Substitutions in a minibinder against a TfoX N-terminal domain-containing protein

A phenylalanine on a loop, just beyond a strand surface rich in methionine, is the most distinctive residue of this site on the TfoX N-terminal domain-containing protein. The starting design was a helical minibinder of 69 residues. Every structure and every effect on binding described here was computed, and none was measured.

Target sequence: MPYTEATIQRIREILQQKGADFYEKAMFGGICFMVDDKMLCACKIDKDTKEDRLMCRLSPQASEEALKQDGITPMDFTGKSMKGYIYVEAAAFASTRDLNHWLQLCLDYNPLAKASKKAK

Starting binder: SEEVYKALQYLMDEHPDDVPMILMGYGGKKSPRIESLIIQLAEAAKAGNDKEYEKVMEELDRVIEKLNQ

The predicted pose of the binder on its target:
Amino acid sequence: MPYTEATIQRIREILQQKGADFYEKAMFGGICFMVDDKMLCACKIDKDTKEDRLMCRLSPQASEEALKQDGITPMDFTGKSMKGYIYVEAAAFASTRDLNHWLQLCLDYNPLAKASKKAK
Amino acid sequence: SEEVYKALQYLMDEHPDDVPMILMGYGGKKSPRIESLIIQLAEAAKAGNDKEYEKVMEELDRVIEKLNQ
């Protein structure tokens, strides 16, 4: 399985409790959570650790602050980071308090995030 | 390479949902095939060729699936 169903259910429950109107898209072996037709976050099993990894779309400021923490890495390609996107390793969202924190940061940014040109 | 990076930057502006999912699925290792497909994806997006864009996305999905086996 490219992701753990239990982790997906944890994300669903927190987003529901926060009142988010979301839907899910399966893409490239991960699950992408969408709010207002924009990516909020995603989850996939990391093939190196064999554990779920959360990807968060955050403001540039929240991203810079998060990257100071253990278990947080930038999304990059060939050493060049994609600003505003971070990976959160499983240990960094193991508790409900930590997962709640990451999802709230994503929700805080989402109204400001750029939509895809083919937004539906 | 610089060509792939410029393609990714263009695609991030136009398709901020697709590119992060490709990169997360890809896992960051160098793959000339994936890099070529990213360039093709950017060219399809620039041309407004939705059919070609979806065709390249489907091929990316197949290639990434094989890499994750």

The first trial combined P20M and D61V, and predicted affinity was lower than for the starting design. Binder Pro20, in helix 2, sat against target Met39, Met55, Met75 and Tyr85; methionine reached target Cys41 but lost Met75. In helix 4, Val61 touched target Phe28 as the aspartate had. The backbone of binder Pro16 also lost its hydrogen bond to target Tyr85. The longer side chain at 20 may have shifted its neighbors, though either substitution could have been responsible.

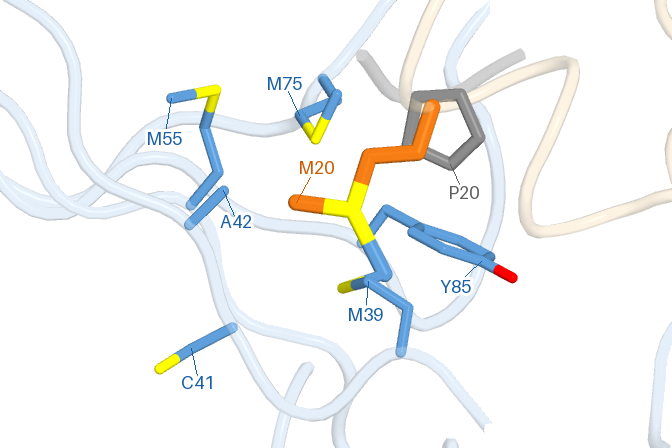
P20M among target Met39, Cys41, Met55, Met75 and Tyr85, with the old side chain gray, the new one orange and target residues blue. Here and below, any dashes link polar atoms that lie close in one sampled model; the text follows the consensus of the predictions, so the two can differ.

With E14D and H15Y, the binder was predicted to bind more tightly. At the end of helix 1, Asp14 kept the backbone hydrogen bond that Glu14 had made with target Lys117, but its salt bridge moved from that lysine to Lys114. In the following loop, His15 had rested on target Lys118, whereas Tyr15 only grazed Ser116 and Lys117. Binder Asp17 also gained a salt bridge to target Arg57. Better charge pairing is a plausible explanation, although neither substitution was tested alone. Both were carried forward.

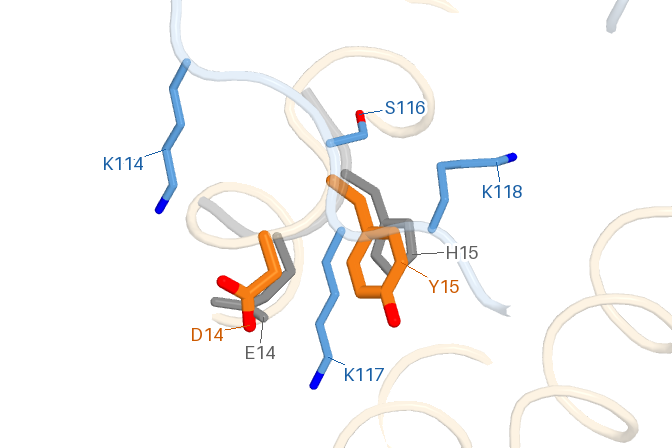
E14D and H15Y beside target Lys114, Ser116, Lys117 and Lys118.

L60V, made on that new background, was expected to reduce affinity. Both leucine and valine at this helix 4 position touched target Phe28, but neighboring binder Asp61 lost a hydrogen bond it had by then formed to the Phe28 backbone. The shorter, beta-branched valine probably seated the helix less well against the loop.

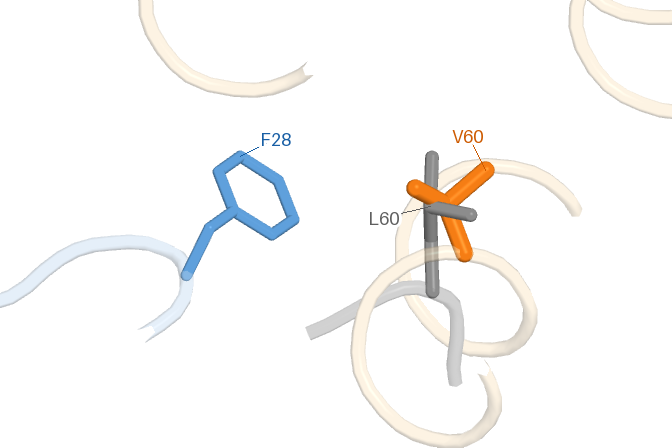
L60V next to target Phe28.

D13E left predicted affinity about where it was. This helix 1 residue kept its backbone hydrogen bond to target Lys114, and glutamate added a salt bridge to the same lysine. Surface ion pairs often gain little over contact with water, which may be why it made no difference. Asp13 stayed.

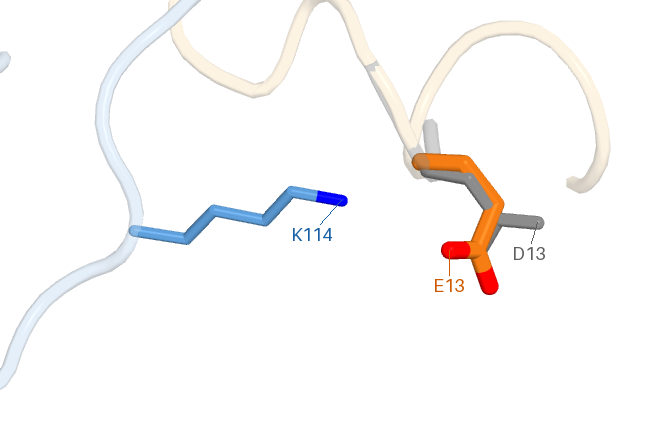
D13E next to target Lys114.

M57Y was computed to be favorable. Methionine and tyrosine at this helix 4 position both lay against target Phe28, but a ring can offer a broader, more rigid partner to another ring. Binder Asn68 also gained packing and a hydrogen bond with target Lys44, while binder Met21 lost contact with Phe28, so some of the benefit may have come from the binder settling differently. Tyr57 joined Asp14 and Tyr15 in the best design so far.

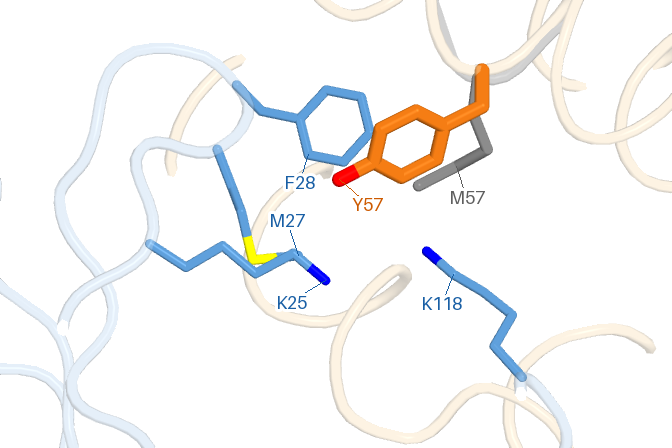
M57Y with target Lys25, Met27, Phe28 and Lys118.

Pairing P20S with M24F produced no appreciable change in predicted binding. In helix 2, Ser20 lost the proline's contact with target Met39, and binder Pro16 lost its hydrogen bond to target Tyr85. Phe24 kept the methionine's contacts with target Cys43, Lys44, Met55 and Tyr87 and extended to Ala42 and Arg53. A gain at one position may have offset a loss at the other. The pair was not kept.

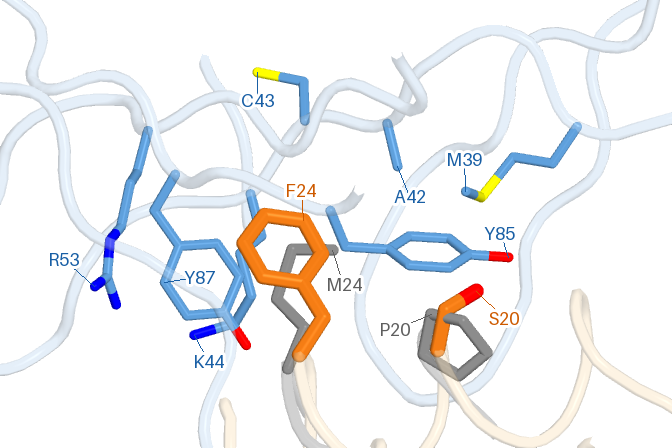
M24F and P20S with target Met39, Ala42, Cys43, Lys44, Arg53, Tyr85 and Tyr87.

When P20S came with D13Q instead, predicted binding was weaker. Ser20 again gave up target Met39, and Gln13 had no consistent target contact where Asp13 had bonded to Lys114. Binder Met12 and Pro16 both lost their hold on target Tyr85. This fits the idea that Phe24 had compensated for the serine, but Gln13 may have carried its own cost.

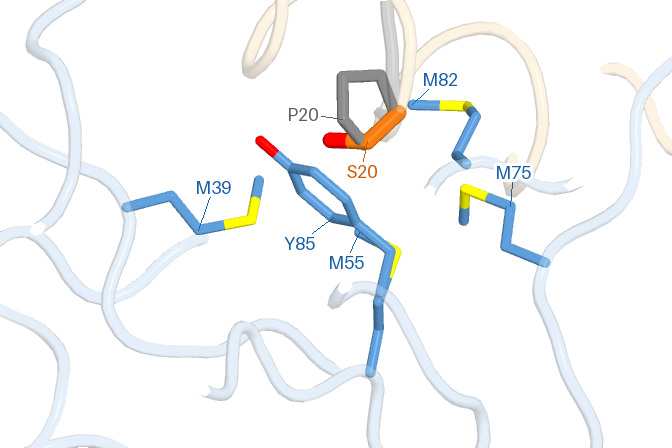
P20S among target Met39, Met55, Met75, Met82 and Tyr85.

The I22F variant was predicted to bind more weakly. Either side chain reached target Phe28 from helix 2. Further away, binder Tyr5 left target Phe77, and both it and binder Leu8 met target Met82. The contacts give no clear cause, though a bulkier ring may have crowded the space around Phe28.

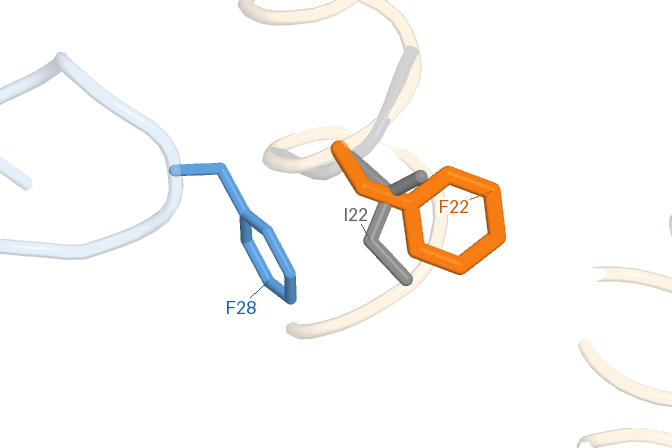
I22F next to target Phe28.

D14N together with P16S was expected to reduce affinity sharply. Binder Asp14 had held target Lys114 by a salt bridge and Lys117 by a backbone hydrogen bond, while the neutral Asn14 only brushed Lys117. Binder Pro16, in the loop before helix 2, had bonded to target Tyr85 and rested on Ala115 and Ser116; serine hardly reached Ser116. Removing a charge and loosening the loop at once seems to have released the target's C-terminal stretch.

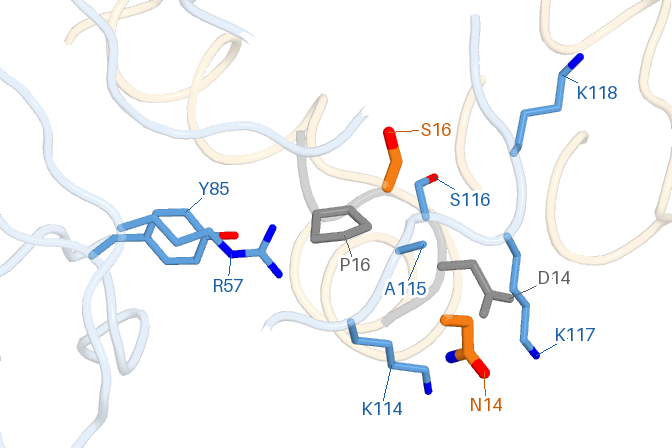
P16S and D14N with target Arg57, Tyr85 and Lys114 through Lys118.

For D17E with M24S, predicted affinity was much lower. Binder Asp17, at the start of helix 2, had a hydrogen bond to the backbone of target Met39 and a salt bridge to target Arg57. The longer glutamate traded these for target Lys25 and Ser116. Ser24 retained only target Met55 from the patch that methionine had covered. A misplaced carboxylate and lost packing are both reasonable causes, and this trial could not separate them.

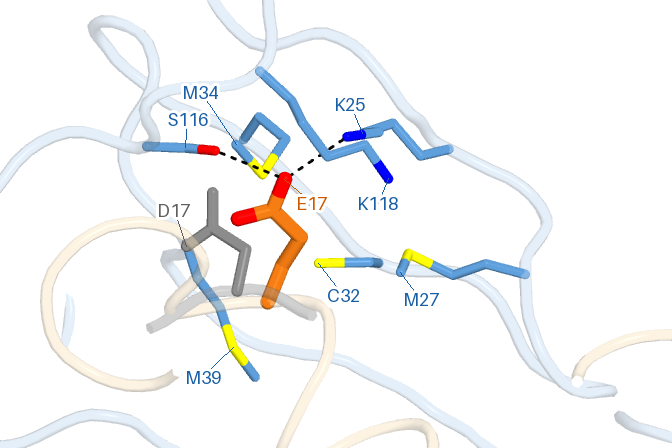
D17E with target Lys25, Met27, Met34, Met39 and Ser116.

L60P was computed to be strongly unfavorable. Proline still touched target Phe28, as leucine had, but it lacks the amide hydrogen needed within a helix and probably distorted helix 4. The changes spread widely, with binder Tyr5, Pro20 and Met21 losing target Phe77, Met39 and Gly30, respectively.

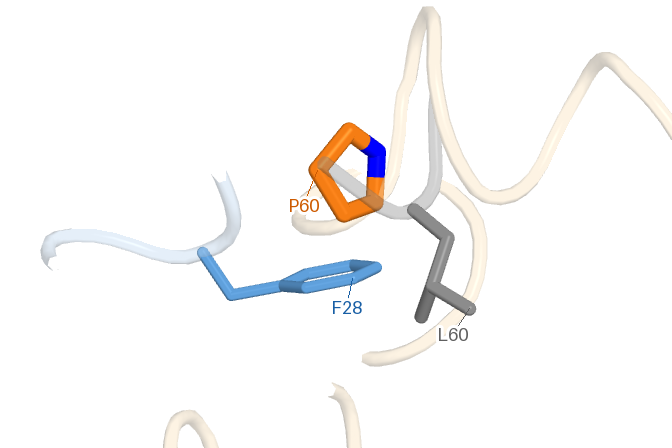
L60P next to target Phe28.

K29R was essentially neutral for predicted affinity. Binder Lys29, in a loop, sat close to the like charge of target Lys47. Arginine made contact with that lysine but was still positive, so any repulsion presumably remained. Lys29 was retained.

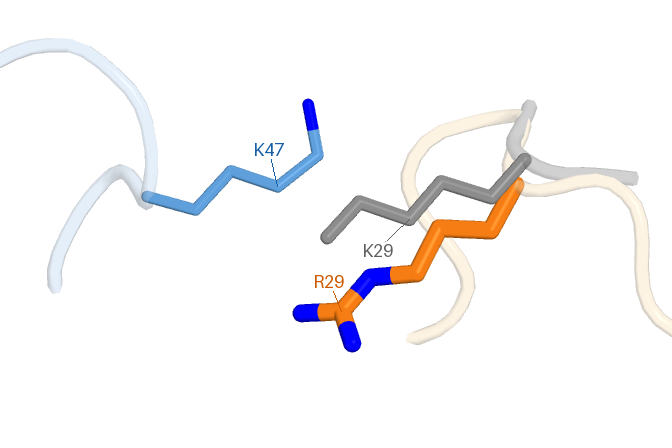
K29R next to target Lys47.

The combination of L8F and D18E was predicted to bind about as tightly as the best design so far. In helix 1, Phe8 lay on target Phe77 just as leucine had. In helix 2, Asp18 had only skimmed the target, whereas Glu18 leaned on Phe28 and hydrogen bonded to Ser116. The added contacts brought no computed benefit, and neither substitution was adopted.

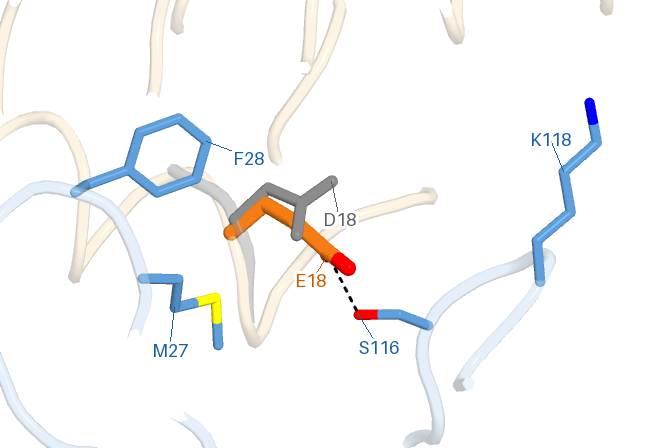
D18E with target Met27, Phe28, Ser116 and Lys118.

P16I plus Y57F gave weaker predicted binding. Binder Ile16 lost the proline's contacts with target Tyr85 and Ala115, lying against Lys114 and Ser116 instead, and binder Asp13 and Asp14 lost their polar links to Lys114. Binder Phe57 kept target Phe28 and added Met27. The contacts point toward the loop substitution, though a cost from removing the tyrosine hydroxyl cannot be excluded.

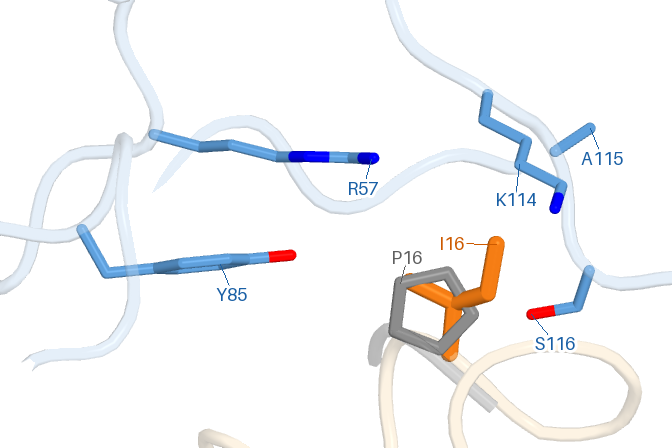
P16I with target Arg57, Tyr85, Lys114, Ala115 and Ser116.

With D18T and Y57V, the binder was predicted to bind far more weakly. Thr18 made fuller contact with target Phe28 than aspartate had, but Val57 scarcely reached the ring that tyrosine had covered. Binder Asp17 also lost its bonds to target Met39 and Arg57. Position 57 likely needs a large side chain, while the threonine may have disturbed Asp17 next door.

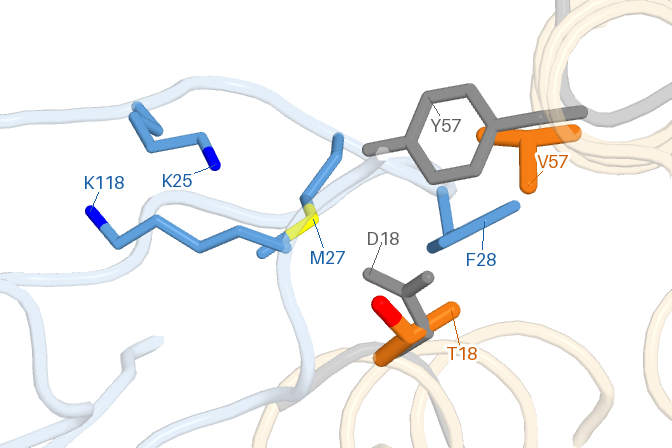
D18T and Y57V with target Lys25, Met27, Phe28 and Lys118.

P16V on its own lowered predicted affinity. Like isoleucine, valine lay against target Lys114 and Ser116 and lacked the proline's backbone bond to Tyr85. The salt bridges from binder Asp14 to target Lys114 and from binder Asp17 to target Arg57 both disappeared. As a lone substitution, this was the cleanest evidence for proline here, whose constrained backbone probably positions the acids on either side.

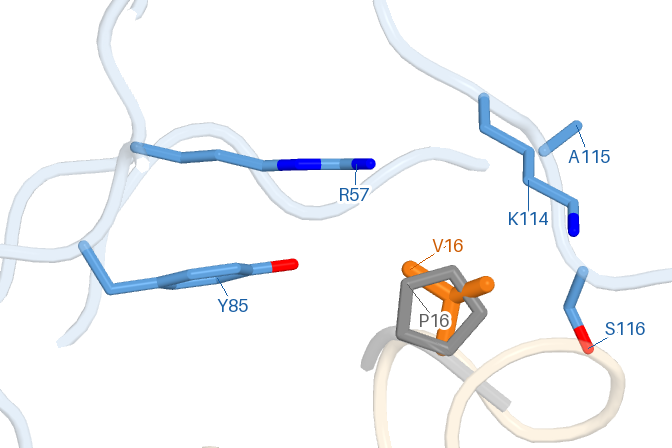
P16V with target Arg57, Tyr85, Lys114, Ala115 and Ser116.

After D61K, predicted binding was much weaker. Lysine still touched target Phe28 from helix 4 but lost the aspartate's hydrogen bond to its backbone. Binder Leu60 came off Phe28, and binder Asn68 lost its hydrogen bond to target Lys44. A charged lysine side chain cannot accept a hydrogen bond, and it may also have been repelled by this lysine-rich site.

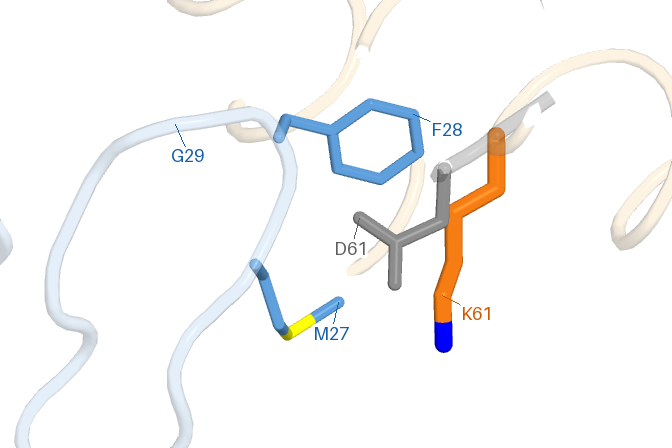
D61K with target Met27, Phe28 and Gly29.

The best design overall carried E14D, H15Y and M57Y. Its predicted affinity was much higher than that of the starting design, and its interface was modelled with confidence.

Final binder: SEEVYKALQYLMDDYPDDVPMILMGYGGKKSPRIESLIIQLAEAAKAGNDKEYEKVYEELDRVIEKLNQ

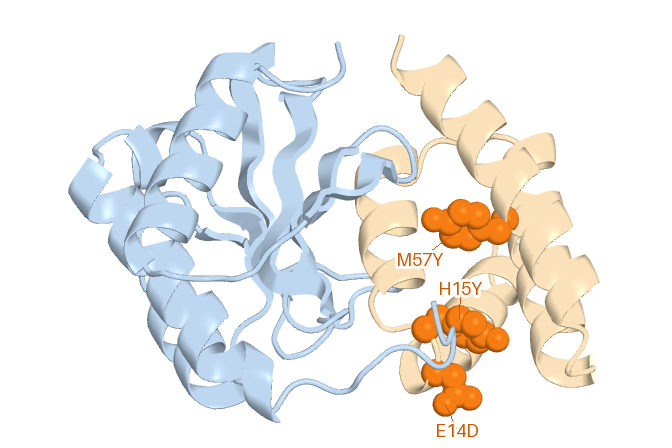
The whole final complex, with the target pale blue, the binder pale orange and the side chains that differ from the start as orange spheres.

The predictions favor a binder that surrounds target Phe28 with well-fitted side chains: Ile22, Leu60 and Ile64, a large aromatic such as tyrosine at 57, and an aspartate at 61 to bond with the target backbone. Along the target's strands, the modelled interface rests on binder Pro20, Met21 and Met24 for hydrophobic packing, with the short acid Asp17 linking target Met39 and Arg57. Binder Tyr5, Leu8, Met12 and Leu23 cover the region around target Phe77 and Met82, though these positions were little explored. At the target's basic C-terminal stretch, the predictions favor Asp14 and Tyr15, tested as a pair, followed by proline at 16.

They argue against replacing Pro16, putting phenylalanine at 22, placing valine or proline at 60, or reversing the charge at 61. Small residues at 24 and 57 also look risky, though that evidence came only from paired substitutions. Extra contacts at 13, 18 and 29 brought no predicted gain, so preserving the fit around target Phe28 and the polar network of binder residues 14 to 17 appears to matter more than adding contacts at the edges.